# Side-chain replacements in a minibinder against a SnoaL-like protein

The target is a SnoaL-like domain-containing protein from Phycisphaerae, and the sequence here may be just one domain of it. The site runs along an exposed helix, where small alanines lie between charged side chains, and takes in a neighbouring strand and loop.

Target sequence: MAKKSKKSPAPKPAAKKSASKKPAAKKPAKSGAKSGASKLAPKPVSSGKGATPAEIGAAVVAHLNSGAMSDTPLWDKFWSDAIESIEGSGMGWAGRKAMEAKCAEFMGENEILGCRASGPFVGATGFAVHIEIELKPKGGDVMQMKEVAVYTVKNGKVVREEFMYGGC

The starting design is a helical minibinder of 80 residues: SAKEALELLKKLYKEFMELQGSDGGIDKETALEILEAAQDLRNAFMKGLVDPNMTSEDIREFFYLRSELKSKIKKFLKKQ

This is the structural model for those sequences.
């Protein structure tokens, strides 16, 4: 039973703790009751079905910052079985199981030492998160990886995730 | 199927550990053959993931065991 490996998704949402998000600034309660007078546009028509991009994005960021050992609860709740997962190389992985396999392969080759997420940066069709991961490849040195992850949301589910790496 | 690839990987892992512990040990060519087989199982596993009975735990186990086996074989080969 002593399997000792950190199980986290792919080179993405690693399960390590990162304290960049703080819940300290508790808001005066409510959430959507913003000043309606300053927003006279028609209400979004498709926002009544399932979780919104903002809700999913908040859950993703909280999960990534939580030190969680597994992303399976997040995927079970918010990921489409037909998810497309696209890496910065341009390689794509179609379907929930292929995405999980990509993640499990990465976790088998790397020890995740820490993870910190910033965001979400929300639009009507999805959200983006900036992710910083400290990791140690097997046989290699500790390194830092920074990426932007972009998620497309349809009908309350994430249907595409895209990762962009590089830069400082 | 992906389940079959996982079972084959478990057999390769057991075979390597048993041969490595036997008198005479495992020879270098056999260790390299096991390493190649473990690497080749990755493609068979990925192609078989349409199996509705594969679970997230099965997927994680496959890649954990594959990584562990590769690491053990590489350490053995360095000692040769």
């Amino acid at each position: 039973m002593a399997k000792k490996s950190k199980k986290s998704p792919a080179p993405k949402p690693a399960a390590k703790k990162s304290a960049s998000k703080k819940p300290a600034a508790k808001k005066p309660a409510k959430s959507g009751a913003k000043s309606g007078a300053s927003k006279l546009a028609p209400k979004p028509v498709s926002s009544g079905k399932g979780a919104t991009p903002a809700e999913i994005g908040a859950a993703v960021v909280a999960h990534l910052n939580s030190g969680a050992m597994s992303d399976t609860p997040l995927w079970d709740k918010f990921w489409s079985d037909a998810i497309e997962s696209i890496e910065g190389s341009g390689m794509g992985w179609a379907g929930r199981k292929a995405m999980e396999a990509k993640c499990a392969e990465f976790m088998g080759e790397n020890e995740i030492l820490g993870c910190r997420a910033s965001g979400p940066f929300v639009g009507a069709t999805g959200f983006a998160v900036h992710i910083e991961i400290e990791l140690k490849p097997k046989g290699g040195d500790v390194m830092q990886m920074k990426e932007v992850a972009v998620y497309t949301v349809k009908n309350g589910k994430v249907v595409r995730e895209e990762f962009m790496y590089g830069g400082c | 199927s992906a389940k079959e690839a996982l079972e084959l990987l478990k057999k390769l892992y057991k075979e390597f550990m048993e041969l490595q512990g036997s008198d005479g040990g495992i020879d270098k060519e056999t260790a390299l053959e096991i390493l190649e087989a473990a690497q080749d199982l990755r493609n068979a596993f990925m192609k078989g993931l349409v199996d509705p009975n594969m679970t997230s735990e099965d997927i994680r186990e496959f890649f954990y065991l594959r990584s562990e086996l590769k690491s053990k074989i590489k350490k053995f080969l360095k000692k040769q």

All the structures and outcomes below are computed predictions, with no experiment behind them.

At the start, the binder's I59 and F63 lie against the target helix around A101, while its R42, R66, E68 and K70 form salt bridges nearby. Each trial modifies the template, meaning the best design so far, and is compared with it. Replacements are always in the binder.

## Trial 1: L49W, S56Q, I59V

Under L49W, S56Q and I59V, predicted affinity for the target drops sharply, and no reliable binding pose emerges. In the template, loop residue L49 grazes the target's K97, A98 and A101. On helix 3, S56 hydrogen-bonds to target E100, and I59 packs against K97, E100 and A101. Tryptophan adds bulk, glutamine lengthens the polar side chain, and valine shortens the hydrophobic one. Any of these could spoil the fit.

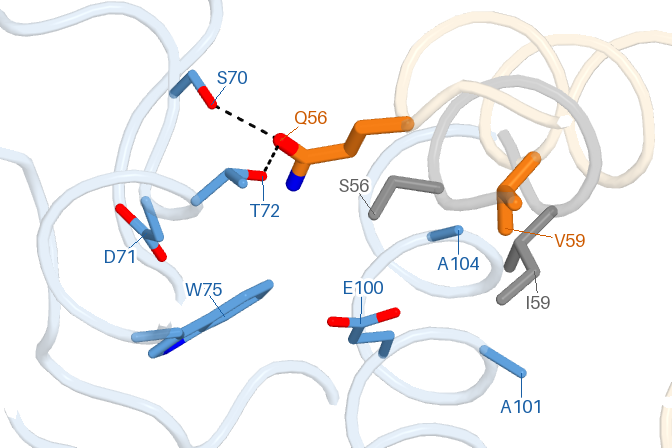
I59V and S56Q near target T72, E100 and A101, with old side chains in gray, new ones in orange and target residues in blue. The close-ups each come from a single predicted structure, whose polar contacts are dashed; a bond that most other predictions lack is treated as absent in the text.

## Trial 2: R60D

The R60D variant is predicted to perform worse than the template. R60, on helix 3, only brushes the target's T72 and A104, and aspartate keeps just the touch on A104. That small difference hardly explains the loss. One possibility is that swapping positive charge for negative is unwelcome opposite a helix carrying several glutamates.

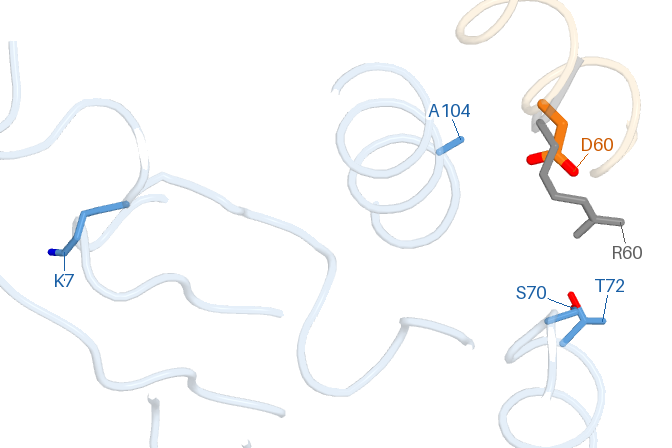
R60D beside target T72 and A104.

## Trial 3: L49N, F63I

With L49N and F63I, the design fares far worse than the template in the prediction and has no dependable pose. The binder's F63 normally covers target A101, A104 and E105. Alanines leave a shallow surface that suits a broad ring, and branched isoleucine may cover it poorly. However, asparagine also makes position 49 polar, so the blame cannot be assigned.

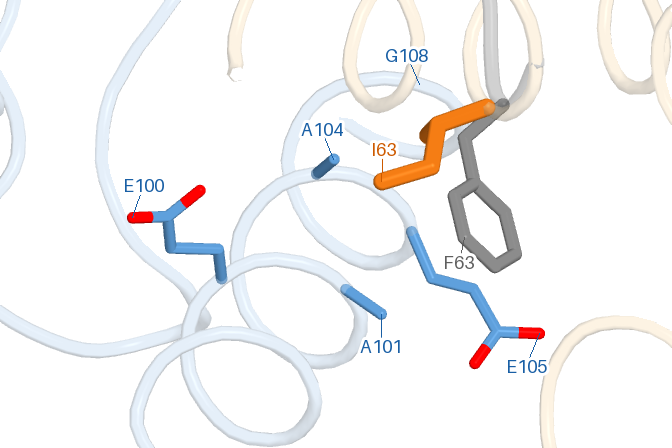
F63I, overlaid on the earlier pose, with target A101, A104 and E105.

## Trial 4: S67G

It seems from the modelling that the S67G variant binds more strongly than the template. S67, on helix 3, rests on target G108 and hydrogen-bonds to both its backbone and K138. Glycine gives up those bonds and makes only light contact. In exchange, the binder's R66 gains a salt bridge to target E109, and its S71 packs against K138.

Glycine usually costs a helix some stability, but here removing the side chain probably lets the two surfaces settle together better. S67G joins the template.

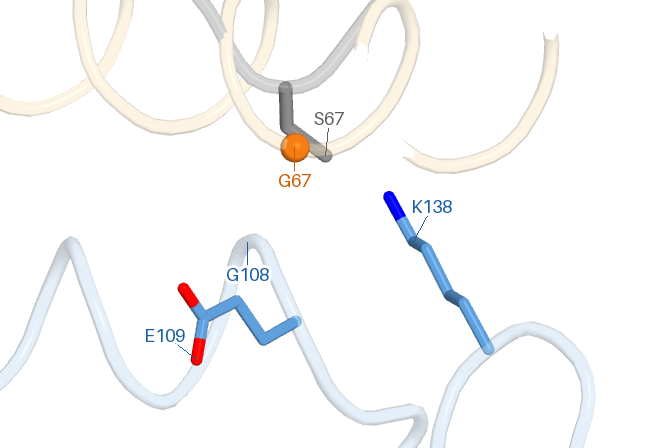
S67G facing target G108, E109 and K138.

## Trial 5: D51E, F63L, R66L

Under D51E, F63L and R66L, computed affinity falls steeply, with no credible pose. Leucine cannot reproduce the salt bridges from R66 to target E105 and E109, and it offers less surface than F63 over the alanines. Loop residue D51 bonds to target K97 through its backbone, so glutamate could matter indirectly, by reshaping the loop.

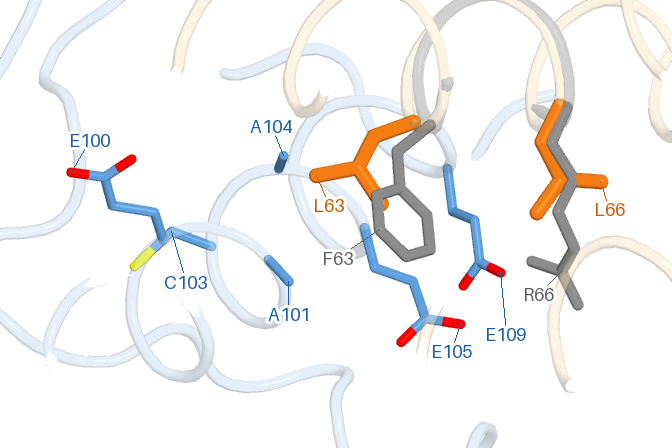
F63L and R66L, overlaid on the earlier pose, with target A101, A104, E105 and E109.

## Trial 6: M46F, R60W, F63Y

The variant with M46F, R60W and F63Y is predicted to perform much worse than the template, and its placement is uncertain. M46, on helix 2, packs against target A101, as does F63, while R60 sits at the rim. Together, the new rings may crowd this shallow surface, or the hydroxyl of Y63 may lack a partner.

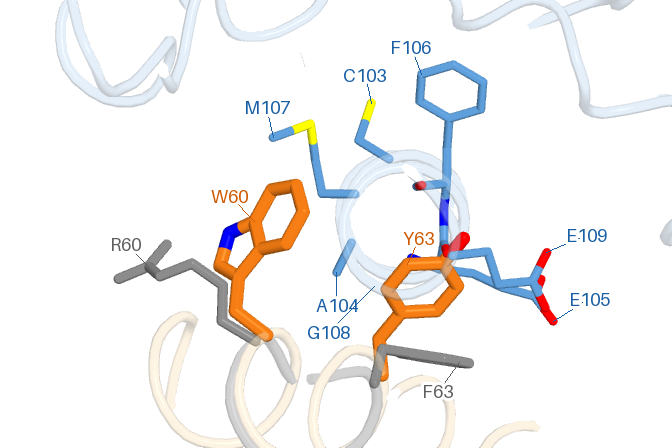
F63Y and R60W, overlaid on the earlier pose, near target A104, E105 and G108.

## Trial 7: L49Y, S56Y

Against the target, the L49Y and S56Y variant does far worse than the template in the model, finding no convincing pose. Bulky rings replace both the light touch of L49 near target A98 and the short hydrogen bond from S56 to target E100. Trial 1 also enlarges both positions, which suggests that at least one has little room.

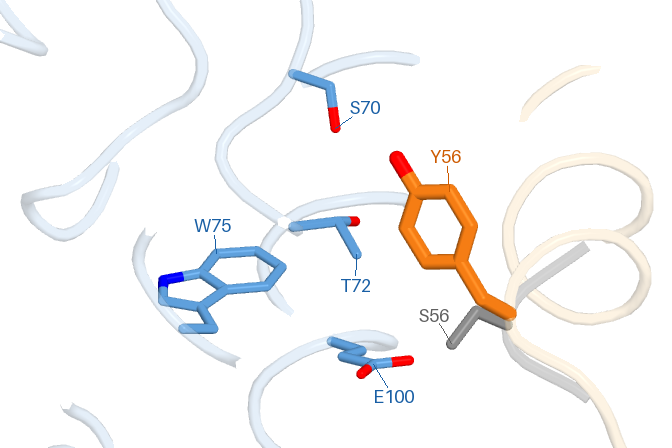
S56Y, overlaid on the earlier pose, near target T72, W75 and E100.

## Trial 8: R60P, E68D, K70R

The R60P, E68D and K70R variant appears to bind far less strongly, as predicted, and no pose can be trusted. In the template, E68 pairs with target K138 and K70 with target E109. Both replacements keep the charge but alter its reach. Proline is a further suspect, since at position 60 it could distort helix 3 right beside I59.

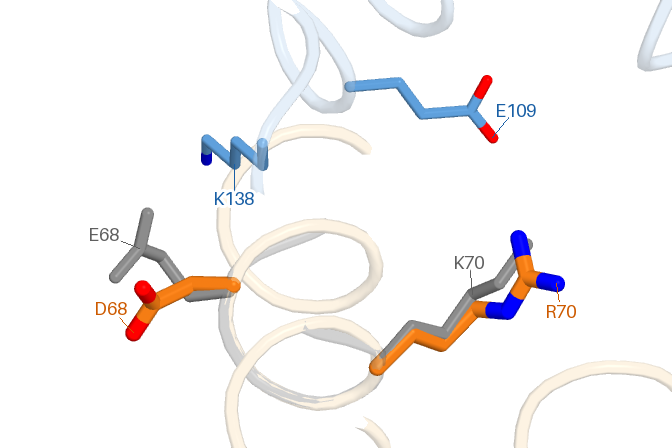
K70R and E68D, overlaid on the earlier pose, with target E109 and K138.

## Trial 9: R66H, G67N

Under R66H and G67N, expected affinity goes down heavily, leaving no well-defined pose. Histidine is shorter than arginine and mostly neutral, making it a poor partner for target E105 and E109. Asparagine puts a side chain back opposite target G108, where removing serine helps. Either could account for the result.

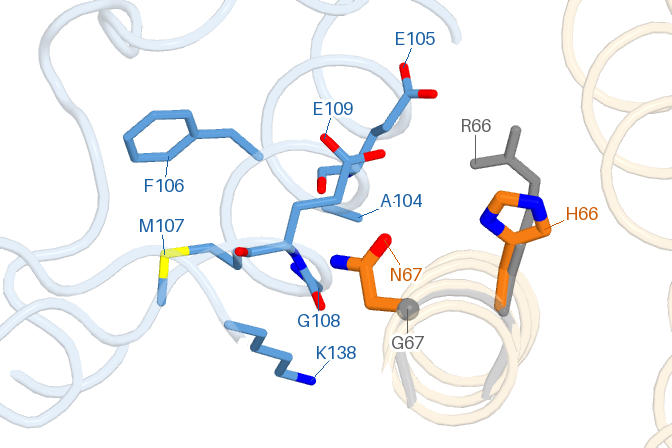
G67N and R66H, overlaid on the earlier pose, with target E105, G108, E109 and K138.

## Trial 10: F63M, E68Q, K70R

The F63M, E68Q and K70R variant is predicted to perform far worse than the template. M63 still packs against target A101, A104 and E105, and R70 keeps the bridge to E109. Neutral Q68 loses the bridge to K138, instead lying against target G108 with a hydrogen bond between their backbones.

The missing charge pair is the most visible change, but flexible methionine may also pack less well than a ring. Touching the same residues does not guarantee the same fit.

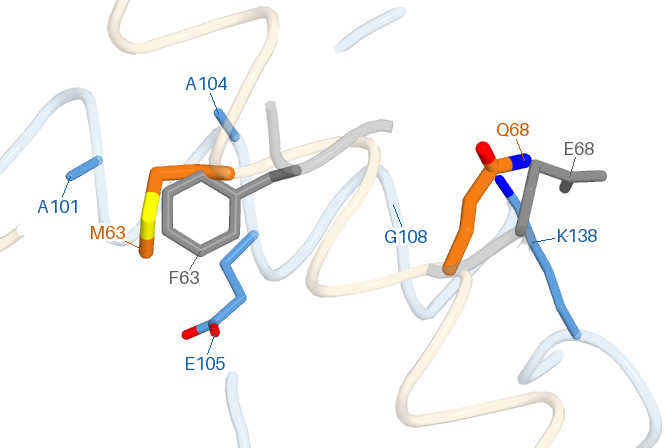
F63M and E68Q with target A101, A104, E105, G108 and K138.

## Trial 11: R42N, K78E

With R42N and K78E, the design comes out far behind the template in the prediction, without a reliable pose. R42 reaches from helix 2 to pack against target E105 and form a salt bridge with it, and asparagine has neither the length nor the charge for that. K78 only skims target G139, so R42N is the likelier cause, although it is not tested alone.

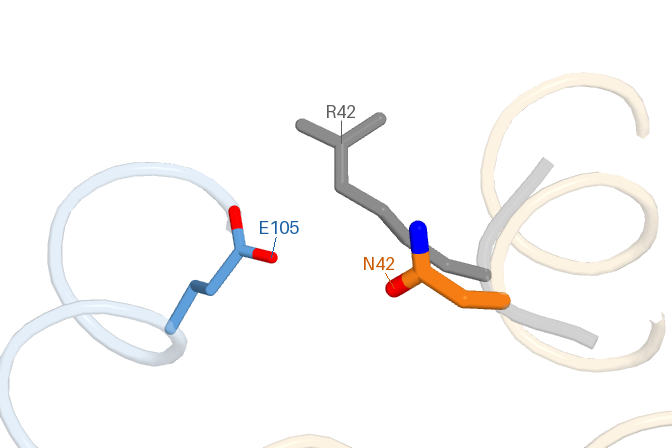
R42N, overlaid on the earlier pose, with target E105.

## Trial 12: I59W, G67R

Modelling suggests that the I59W and G67R variant binds much less strongly than the template, and it yields no trustworthy pose. I59 fits against target K97, E100 and A101, while G67 lies close to target G108. Large side chains at either spot could wedge the helices apart.

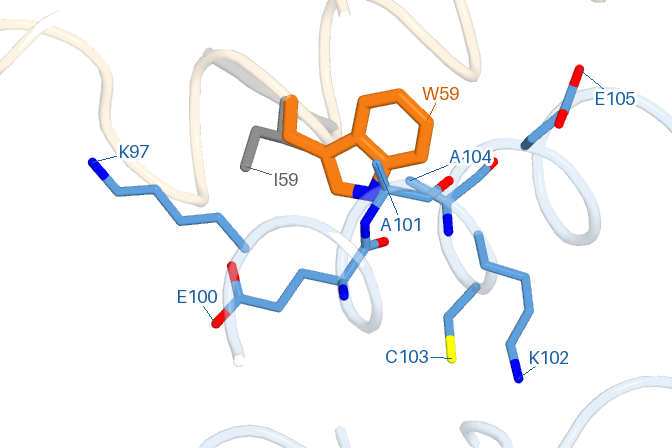
I59W, overlaid on the earlier pose, with target K97, E100 and A101.

## Trial 13: P52R, R60S, E68Q

Under P52R, R60S and E68Q, predicted affinity goes down. Loop position 52 brushes target K97 both before and after. S60 loses the faint contacts of R60, and Q68 merely grazes target K138 where glutamate forms a salt bridge. The loss is consistent with a preference for positive charge at 60, negative charge at 68, or both.

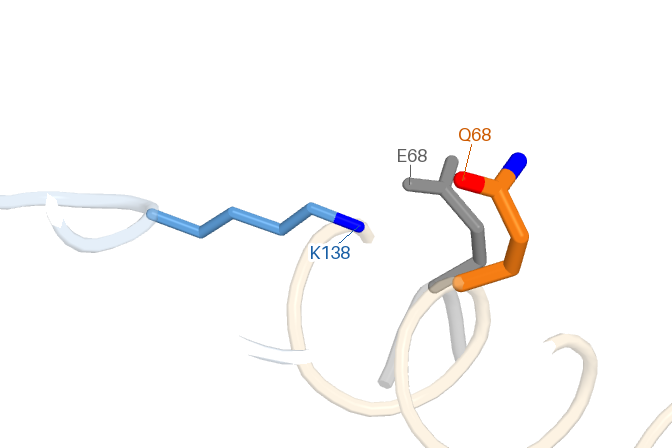
E68Q beside target K138.

## Trial 14: P52V, G67A, E68Q

The P52V, G67A and E68Q variant is expected to perform far worse than the template, and it docks differently. V52 has no lasting contact, and A67 packs against target E105, away from G108. Q68 leaves K138 for the target's M91 and W93 and bonds to the backbone of G92. Adding a methyl at 67 while removing the charge at 68 may undo the original alignment.

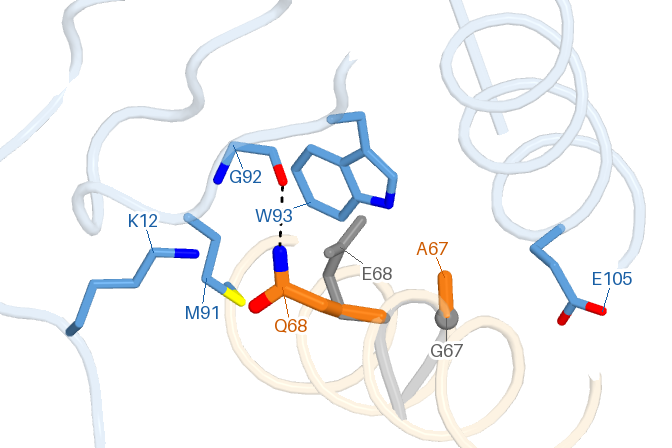
E68Q and G67A near target M91, G92, W93 and E105, with the old binder overlaid on the new pose.

## Trial 15: M46Y, K79S

Against the target, the M46Y and K79S variant does better than the template in the model. M46 packs only against target A101. Tyrosine keeps that contact, extends to W93, and hydrogen-bonds to E105 and the backbone of K102. A ring tipped with a hydroxyl suits this mixed hydrophobic and polar patch.

Position 79 has no stable target contact in either form, so Y46 is the probable source of the gain, though it is not isolated. Both replacements enter the template.

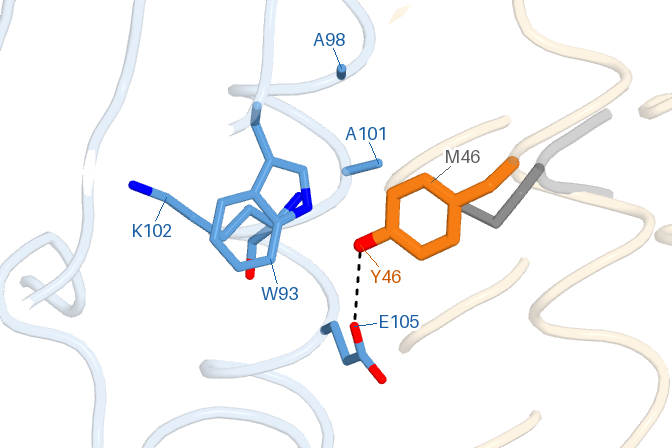
M46Y with target W93, A101, K102 and E105.

## Trial 16: P52E

The P52E variant seems, by prediction, to bind about as strongly as the template. Proline just touches target K97, and glutamate forms no persistent contact despite that nearby positive charge. The binder's Y46 picks up a hydrogen bond to the backbone of target A101, with no net benefit. The template keeps P52.

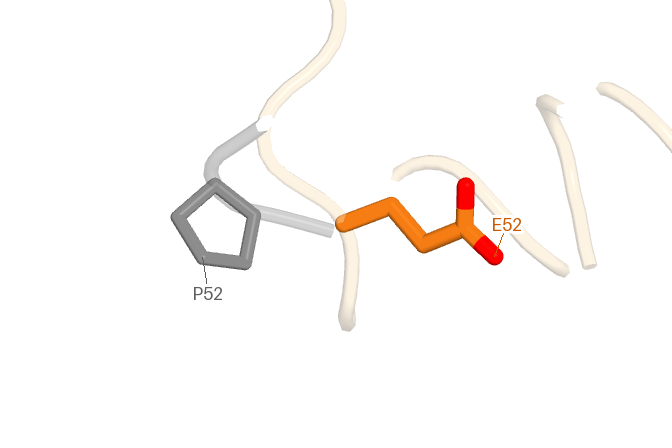
P52E, with the old binder overlaid on the new pose and no target residue close enough to draw.

## Trial 17: K28P, L49V, V50Q

Under K28P, L49V and V50Q, computed affinity goes up. Where L49 only grazes the target, the more compact valine packs against K97 and A98. V50 has no regular partner, whereas glutamine reaches the backbone of target A94 with a hydrogen bond. Position 28, on helix 2, stays out of the interface.

A better-seated loop is a plausible explanation, though no replacement can be credited individually. Y46 again bonds to the target's A101 backbone, but that brings no gain in trial 16. All three replacements are carried forward.

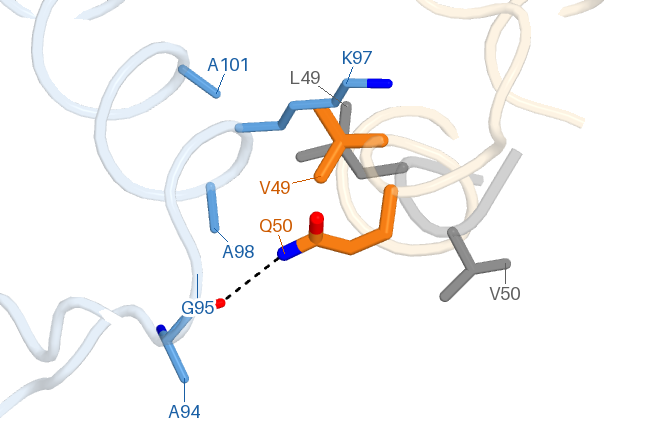
L49V and V50Q with target A94, K97 and A98, the old binder overlaid on the new pose.

## Trial 18: P52E, M54V

The P52E and M54V variant is predicted to perform far worse than the template and has no secure pose. P52E is neutral on the previous template, which points toward M54V or the combination. Loop residue M54 hydrogen-bonds to target K97 through its backbone. Valine could make the same bond, but its branching may favor a different loop shape.

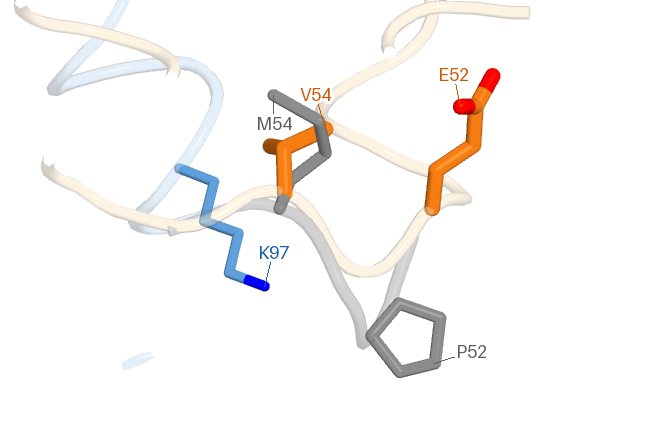
P52E and M54V, overlaid on the earlier pose, with target K97.

## The resulting design

The best design overall comes from trial 17 and carries K28P, M46Y, L49V, V50Q, S67G and K79S. It is predicted to bind far better than the start, with a confidently modelled interface.

Final sequence: SAKEALELLKKLYKEFMELQGSDGGIDPETALEILEAAQDLRNAFYKGVQDPNMTSEDIREFFYLRGELKSKIKKFLKSQ

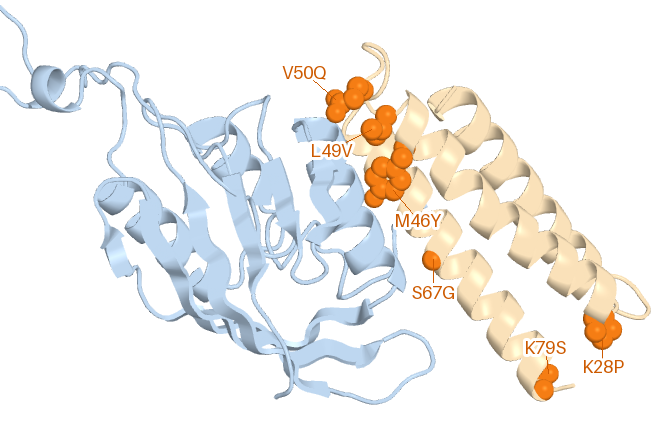
The whole final complex, with the target in pale blue, the binder in pale orange and side chains that differ from the start as orange spheres.

## What this target wants from a binder

The predictions favor a close hydrophobic fit over the target's A101 and A104, supplied by the binder's I59 and F63. Beside them, tyrosine at 46 can pack against target W93 and hydrogen-bond to the helix. Position 67, opposite target G108, does best as glycine.

Around that core, the favored designs keep complementary charges: R42, R66 and K70 facing target E105 and E109, and E68 facing target K138. They also keep arginine at 60 and a small serine at 56, which bonds to target E100. In the loop, compact V49 and polar Q50 sit against the target's A94 to A98 stretch, while the backbones of D51 and M54 hold target K97.

The predictions disfavor aspartate at 60. They also argue against bulk at 49, 56, 59 or 67, substitutes for F63, proline within helix 3, branching at 54 and loss of the salt bridges. Those warnings come from combined replacements, so they are less certain for any single position.